User: The target is UPF0145 protein RB2150_06753, from Pseudomonadota.

Target sequence: MRLKTEGKTESSHELITRRRQAEQERQTGIDAILLTTETAPNLNITERIEIVTAECAFGMNIFKDLFAGVRDIVGGRSEAVQQTMRDSRKTALYELKKEAYEVGANAVVGVDLDYVELSKAGSMVMLVASGTAVRIEEIKDDPKA

Starting minibinder sequence: QDPRYELVRVDLSNGNTVEILVHKDRAEFKVVKPSPDFYANQFRVSSTGRGPPRRKLVVTYRDNDGQIRRLTLDLN

Predicted complex (target, then binder):
């Protein structure tokens, strides 16, 4: 099939709006992906697609220079470190969802989240997320028809 | 140089340059040329079975107006 173009071009506003909608739909699909640590969940898995992983590593200068600009410091460096670790976990899990979305999954089972300190060169922290990307379907009561 | 690593040079909007060695397959890096007002970086490596891993480098720095900025680089 061949599409015949009229020579009409979209306005810049129409193009920007279409791209925004597509990105919002992708973000919604990623956010909707179910993550569970259960390796044998009570879920209706209809397809096992593949293993997905996401690794996040952080630089060690983060503590020294962030204190110069951070507001709400009562515990000082300790609170900044804890918040950084929470953000790292969120980031790793979100990246895991993105990889699962790209292969057509709507869930990831057997999710493992591991904290690794790379002590060889001193101080780099790495967080590793992994799991099996799958498709699930709801289990519904069948009407007797 | 170690063939497992790639040198990335990042020009920041504050006029400074940072050079970071990043691993080709793992979330590992080393800052080899820091600069003033460079605070942190994050190196992300994520993967499926469908090809090479996705690699992103995030650099956090202070711009000339004193604002903290984050620059994300997609390293295919």
């Amino acid at each position: 099939m061949r599409l015949k173009t009229e020579g009409k071009t979209e306005s810049s506003h129409e193009l920007i709006t279409r791209r925004r909608q597509a990105e919002q739909e992708r973000q919604t699909g990623i956010d909707a992906i179910l993550l569970t640590t259960e390796t044998a969940p009570n879920l209706n898995i209809t397809e096992r697609i593949e293993i997905v992983t996401a690794e996040c590593a952080f630089g060690m200068n983060i503590f020294k220079d962030l204190f110069a600009g951070v507001r709400d410091i009562v515990g000082g460096r300790s609170e900044a470190v804890q918040q950084t670790m929470r953000d790292s976990r969120k980031t790793a899990l979100y990246e895991l969802k993105k990889e699962a979305y790209e292969v057509g999954a709507n869930a990831v089972v057997g999710v493992d989240l591991d904290y690794v300190e790379l002590s060889k060169a001193g101080s780099m922290v790495m967080l590793v997320a992994s799991g099996t990307a799958v498709r699930i379907e709801e289990i519904k009561d069948d009407p007797k028809a | 140089q170690d063939p497992r690593y790639e040198l990335v040079r990042v020009d920041l909007s504050n006029g400074n340059t940072v050079e970071i060695l990043v691993h080709k397959d793992r979330a590992e890096f080393k800052v080899v040329k820091p600069s003033p007002d460079f605070y942190a970086n994050q190196f992300r490596v994520s993967s499926t079975g469908r090809g090479p891993p996705r690699r992103k480098l995030v650099v956090t720095y202070r711009d000339n107006d004193g604002q903290i900025r984050r620059l994300t680089l997609d390293l295919n």

Expert: All structures here are computed models of the complex, and all binding outcomes are predictions rather than measurements.

User: Binder Ala27, in a loop, touches target Glu55, Cys56 and Met126, with a backbone hydrogen bond to Glu55. A27V: good idea or bad idea for binding?

Expert: Bad idea; predicted binding drops. No reliable pose emerges, but valine's branched side chain may crowd a spot suited to a methyl group. The starting design remains the template, the best so far, on which each mutation is made.

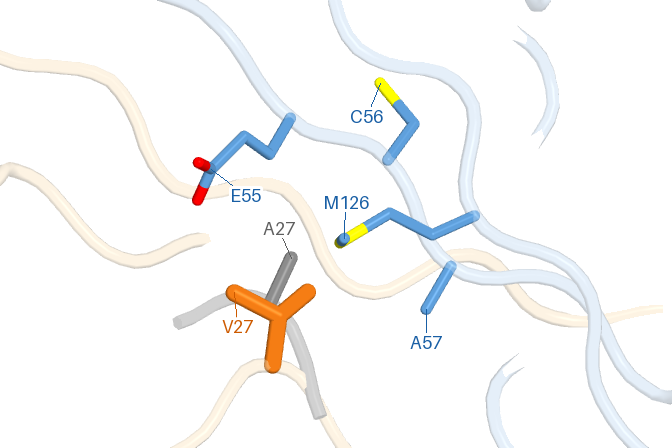
A27V, with the old side chain gray, the new one orange, and target Glu55, Cys56, Ala57 and Met126 blue. In every panel, a dashed line is a polar contact in that particular model; some don't hold up in repeat predictions, and the text doesn't count them.

User: Binder Gln42, on strand 4, rests against target Phe58. Does Q42R do anything to binding at all?

Expert: Yes, it is predicted to weaken it. The new contacts are uncertain; arginine may be too long to fit here.

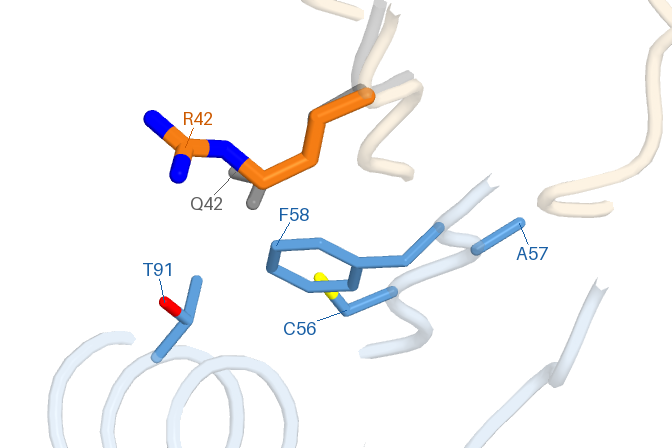
Q42R with target Cys56, Ala57, Phe58 and Thr91.

User: Binder Arg62, on strand 5, just grazes target Ala68. Is this binder improved by R62Q?

Expert: It appears not; modelled binding worsens, with no dependable pose. So faint a contact doesn't explain the loss.

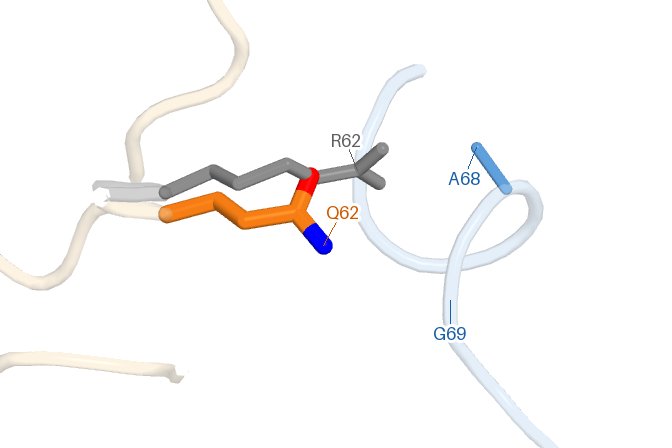
R62Q overlaid on the template's pose, with target Ala68 and Gly69.

User: Binder Ala27 sits against target Glu55, Cys56 and Met126, while binder Phe43, on strand 4, pairs backbones with target Ala57. Is A27Y+F43L a gain-of-affinity combination?

Expert: No, it reduces predicted affinity, and the binder's placement is unclear. Tyrosine could overcrowd position 27, but this round cannot separate the two mutations.

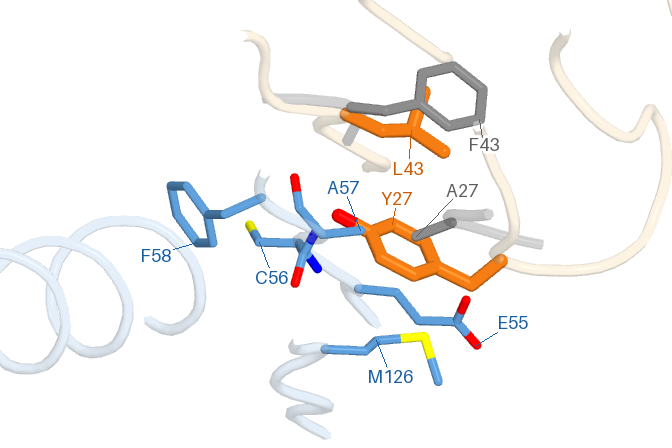
A27Y+F43L overlaid on the template's pose, with target Glu55, Cys56, Ala57 and Met126.

User: Binder Ser46, on strand 4, touches target Ala54 and hydrogen-bonds to target Glu99. Would S46N bind better or worse than the template?

Expert: Worse, by prediction, and without a convincing pose. Asparagine can also donate hydrogen bonds, but its extra size may spoil the geometry.

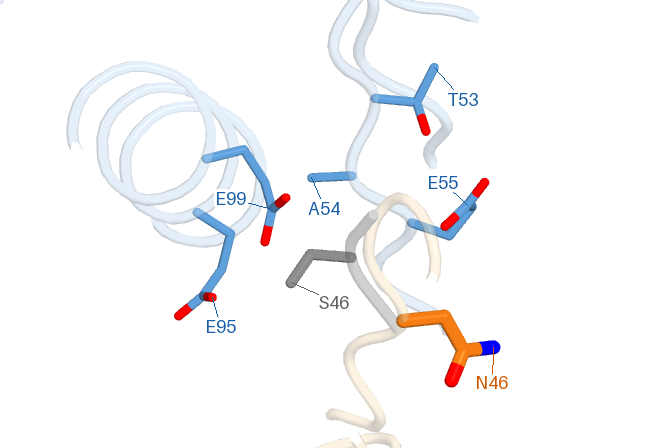
S46N with target Ala54, Glu95 and Glu99.

User: Back to binder Ala27, beside target Glu55, Cys56 and Met126. Does A27L bring about stronger binding than the template's?

Expert: No, computed binding weakens. The complex is unresolved, though limited room would account for both leucine and valine faring poorly.

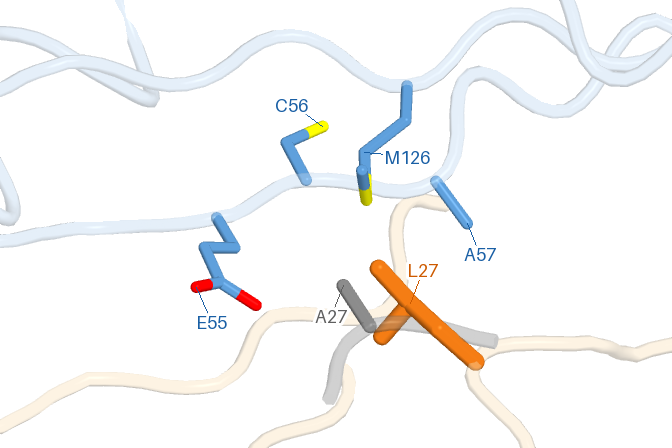
A27L with target Glu55, Cys56, Ala57 and Met126.

User: Binder Phe29, on strand 3, lies across target Ala57, Phe58, Gly59 and Met124. F29P: good idea or bad idea?

Expert: Bad idea; binding is expected to drop. No trustworthy pose shows why, but proline removes both the aromatic ring and the backbone NH that strands use for pairing.

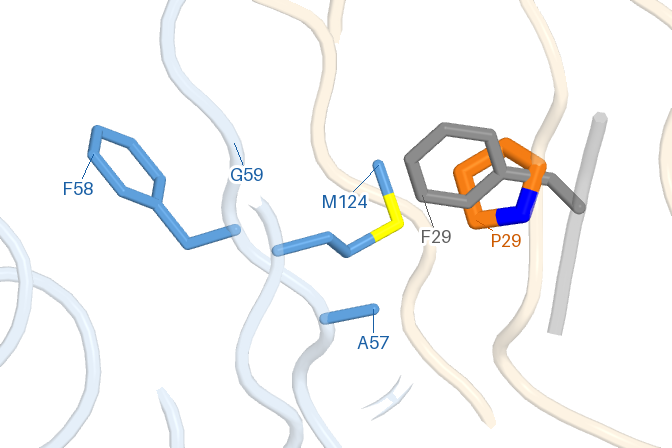
F29P with target Ala57, Phe58, Gly59 and Met124.

User: Does F29L, replacing that same ring on that same patch, do anything to binding?

Expert: Yes, it weakens predicted binding, leaving the docking uncertain. Leucine is hydrophobic and compatible with a strand, so the patch probably prefers phenylalanine's broad, flat surface.

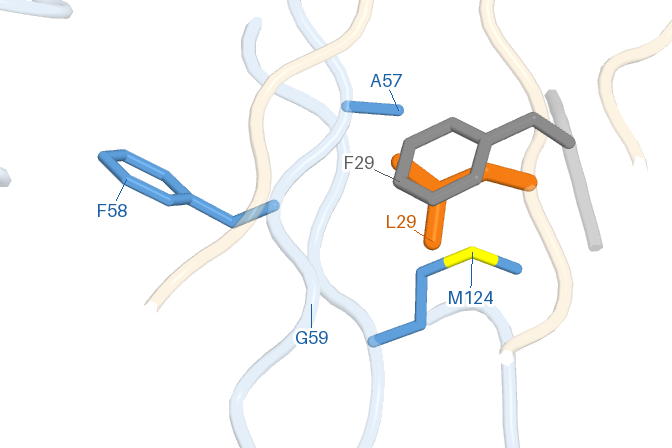
F29L with target Ala57, Phe58, Gly59 and Met124.

User: Binder Ser46 sits against target Ala54 and hydrogen-bonds to target Glu99. Is the binder improved by S46R?

Expert: It appears not; modelled binding worsens, and the contacts cannot be assigned. Arginine could in principle pair with glutamate, but, as with asparagine, the position seems to need something smaller.

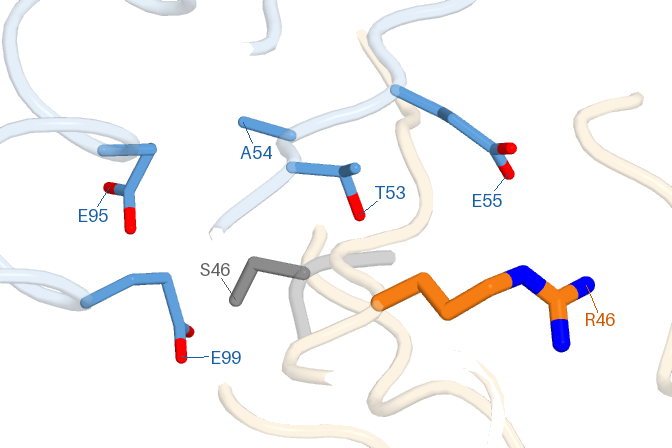
S46R with target Ala54, Glu95 and Glu99.

User: On strand 4, binder Tyr39 touches target Asp65, and binder Phe43 pairs with target Ala57. Is Y39G+F43L a gain-of-affinity combination?

Expert: No, predicted affinity falls, with no clear arrangement of the complex. Glycine may sacrifice packing and loosen the strand, although F43L could also contribute.

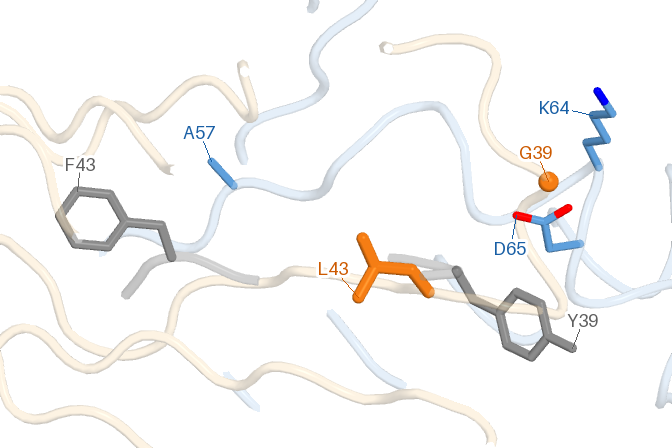
Y39G+F43L overlaid on the template's pose, with target Ala57, Lys64 and Asp65.

User: Binder Arg54, on strand 5, forms salt bridges with target Glu99 and Glu102, near target Arg26. Would R54E bind better or worse than the template?

Expert: Worse, the prediction says, with no settled pose. Reversing the charge probably turns attraction to those glutamates into repulsion, outweighing any benefit near Arg26.

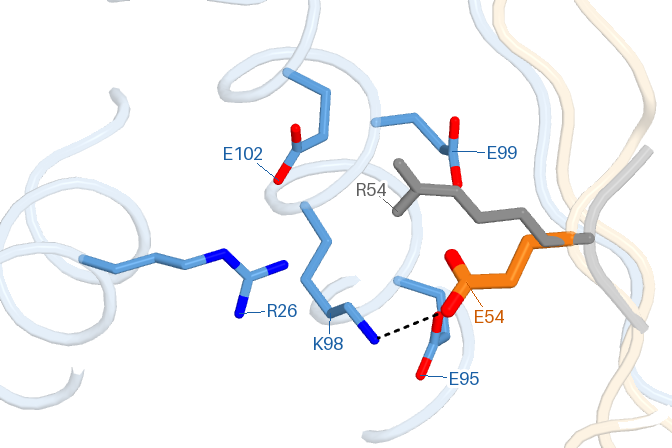
R54E with target Arg26, Glu99 and Glu102.

User: Binder Ser47, on strand 4, pairs backbones with target Thr53. Does S47R bring about stronger binding?

Expert: Yes, stronger binding is predicted, and S47R joins the template. The Thr53 bond persists, binder Gly49 now pairs with target Ile51, and binder Thr48 meets target Val52 while losing its hydrogen bond to target Glu50. Binder Ala27 and Arg54 stop packing against target Met126 and Glu102, respectively. Arg47 gains no contact itself, so the benefit may come from longer strand pairing.

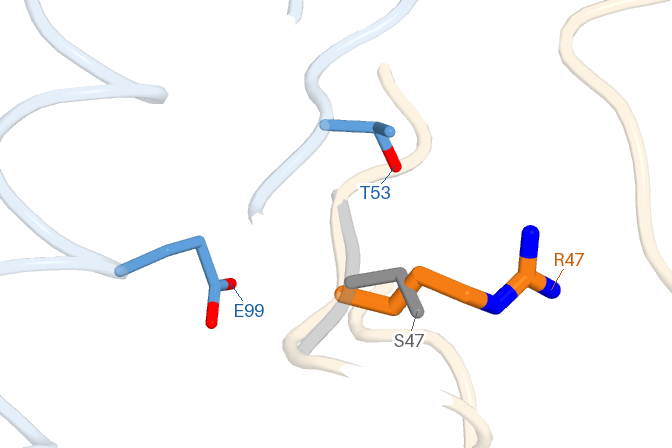
S47R with target Thr53 and Glu99.

User: On strand 4, binder Phe43 pairs with target Ala57, and binder Arg44 touches target Thr91 and forms a salt bridge with target Glu95. F43Y+R44F: good idea or bad idea?

Expert: Good idea; predicted affinity rises, and both carry forward. Tyr43 keeps the backbone bond, while Phe44 nestles against target Cys56, Thr91 and Ala92. Binder Gln42 gains a hydrogen bond to target Ser88, and binder Arg54 and Arg70 gain salt bridges to target Glu102 and Asp87, respectively. Aromatic packing may outweigh the lost salt bridge, but neither mutation is tested alone.

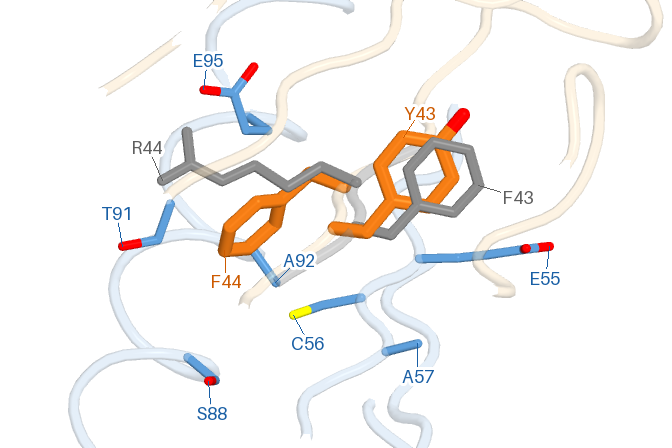
F43Y+R44F with target Cys56, Ala57, Thr91, Ala92 and Glu95.

User: Binder Ala27 now touches target Glu55 and Cys56, and binder Phe44 touches target Cys56, Thr91 and Ala92. Does A27K+F44Y do anything to binding?

Expert: Yes, it greatly weakens predicted binding, and no credible pose remains. Lysine may crowd the loop, or tyrosine may bury an unpartnered hydroxyl; their effects cannot be separated.

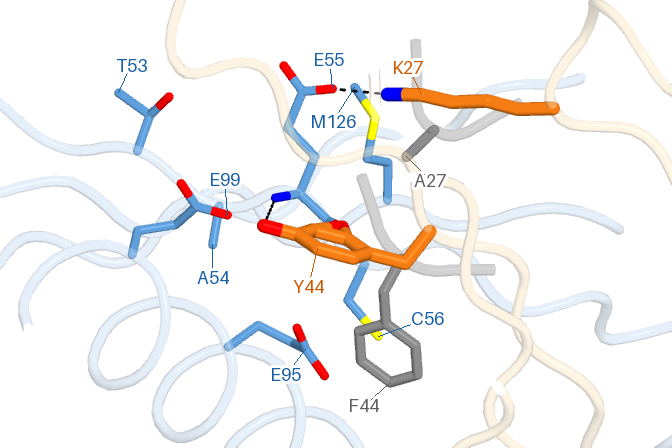
A27K+F44Y with target Glu55, Cys56, Glu95 and Met126.

User: Binder Val58, on strand 5, has no consistent target contact. Is the binder improved by V58I?

Expert: It appears so in the prediction, and V58I enters the template. Ile58 only brushes target Thr91. Its extra carbon might improve local packing, but the contacts explain little.

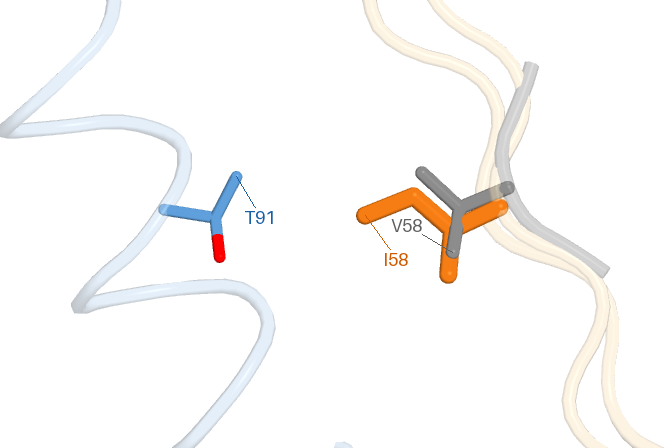
V58I with target Thr91.

User: Binder Phe38, in a loop, grazes target Leu66. Binder Thr48, on strand 4, touches target Glu50, Val52 and Val103 and hydrogen-bonds to target Glu99. Is F38W+T48I a gain-of-affinity combination?

Expert: No, computed affinity falls sharply. Trp38 meets target Ala80, while Ile48 touches Glu50, Glu99 and Val103 without the hydrogen bonding. Binder Ala27 regains target Met126, but binder Gln42 loses a hydrogen bond to target Asp87. Losing threonine's hydroxyl is a plausible cost, though tryptophan could also be responsible.

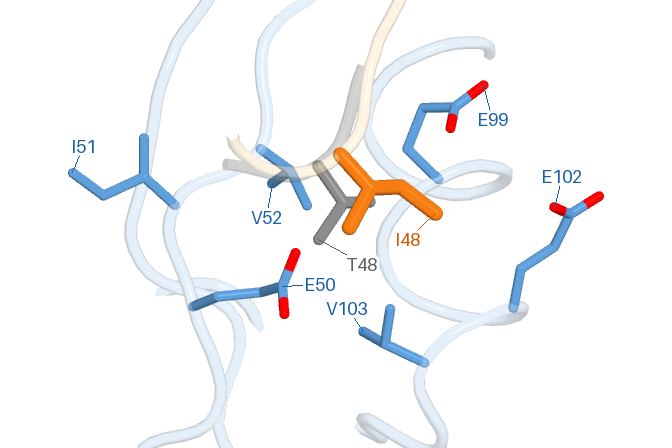
T48I with target Glu50, Val52, Glu99 and Val103.

User: Would F38V alone, replacing that light touch on target Leu66, bind better or worse than the template?

Expert: Far worse, by prediction, with no reliable placement. The old contact doesn't explain this; phenylalanine may help shape the binder's loop.

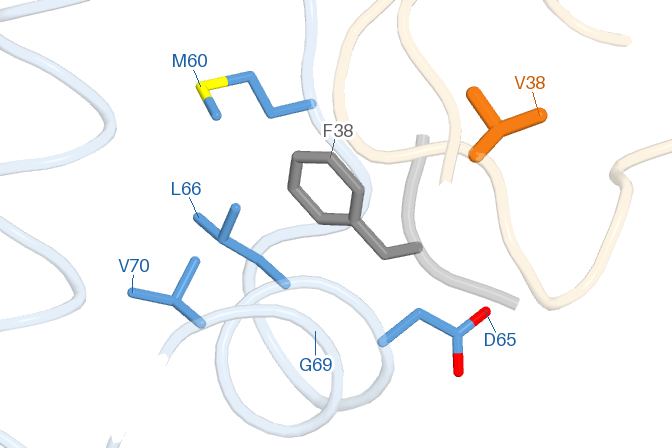
F38V overlaid on the template's pose, with target Met60, Asp65 and Leu66.

User: Binder Gln42 now touches target Phe58 and Thr84 and hydrogen-bonds to target Asp87 and Ser88. Does Q42E bring about stronger binding?

Expert: No, modelled binding weakens greatly. Glu42 touches target Met60 and hydrogen-bonds to Thr84, but sits near negatively charged Asp87. Binder Thr48 also loses its backbone hydrogen bond to target Glu99. Trading a hydrogen-bond donor for a repelling charge is the likely cause.

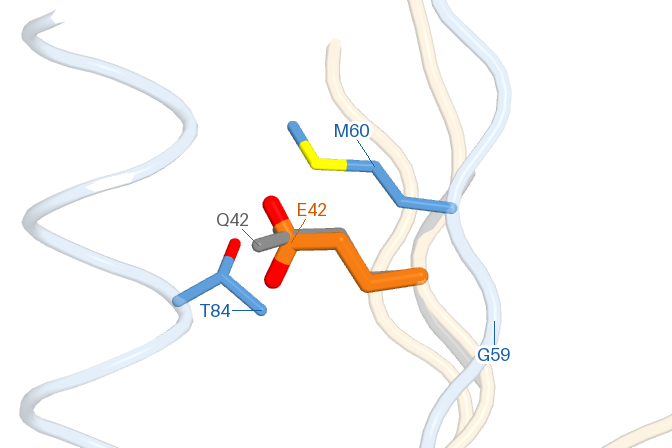
Q42E, with the template overlaid on the new pose, beside target Gly59, Met60 and Thr84.

User: Which design is best overall, and what does this target want?

Expert: The best carries F43Y+R44F+S47R+V58I and is predicted to bind far better than the start, with a confidently modelled interface.

Final sequence: QDPRYELVRVDLSNGNTVEILVHKDRAEFKVVKPSPDFYANQYFVSRTGRGPPRRKLIVTYRDNDGQIRRLTLDLN

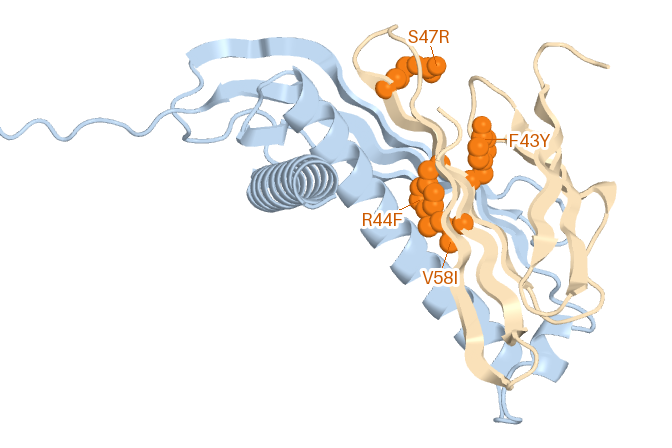
The final complex, with the target pale blue, the binder pale orange, and side chains differing from the start as orange spheres.

The predictions favor extended backbone pairing, from binder Tyr39 to Gly49, along the target from Asn61 to Ile51. They favor phenylalanines at binder positions 29 and 44 for packing, the latter introduced together with Tyr43, and binder Gln42, Ser46 and Thr48 for hydrogen bonds to the target's helical residues. Binder Arg54, Lys56 and Arg70 complement acidic target residues, while Arg47, Ile58 and Phe38 seem to help indirectly.

They disfavor enlarging binder Ala27 or Ser46, removing the aromatic rings at 29 or 38, charging position 42, reversing the charge at 54, and replacing Arg62 with glutamine.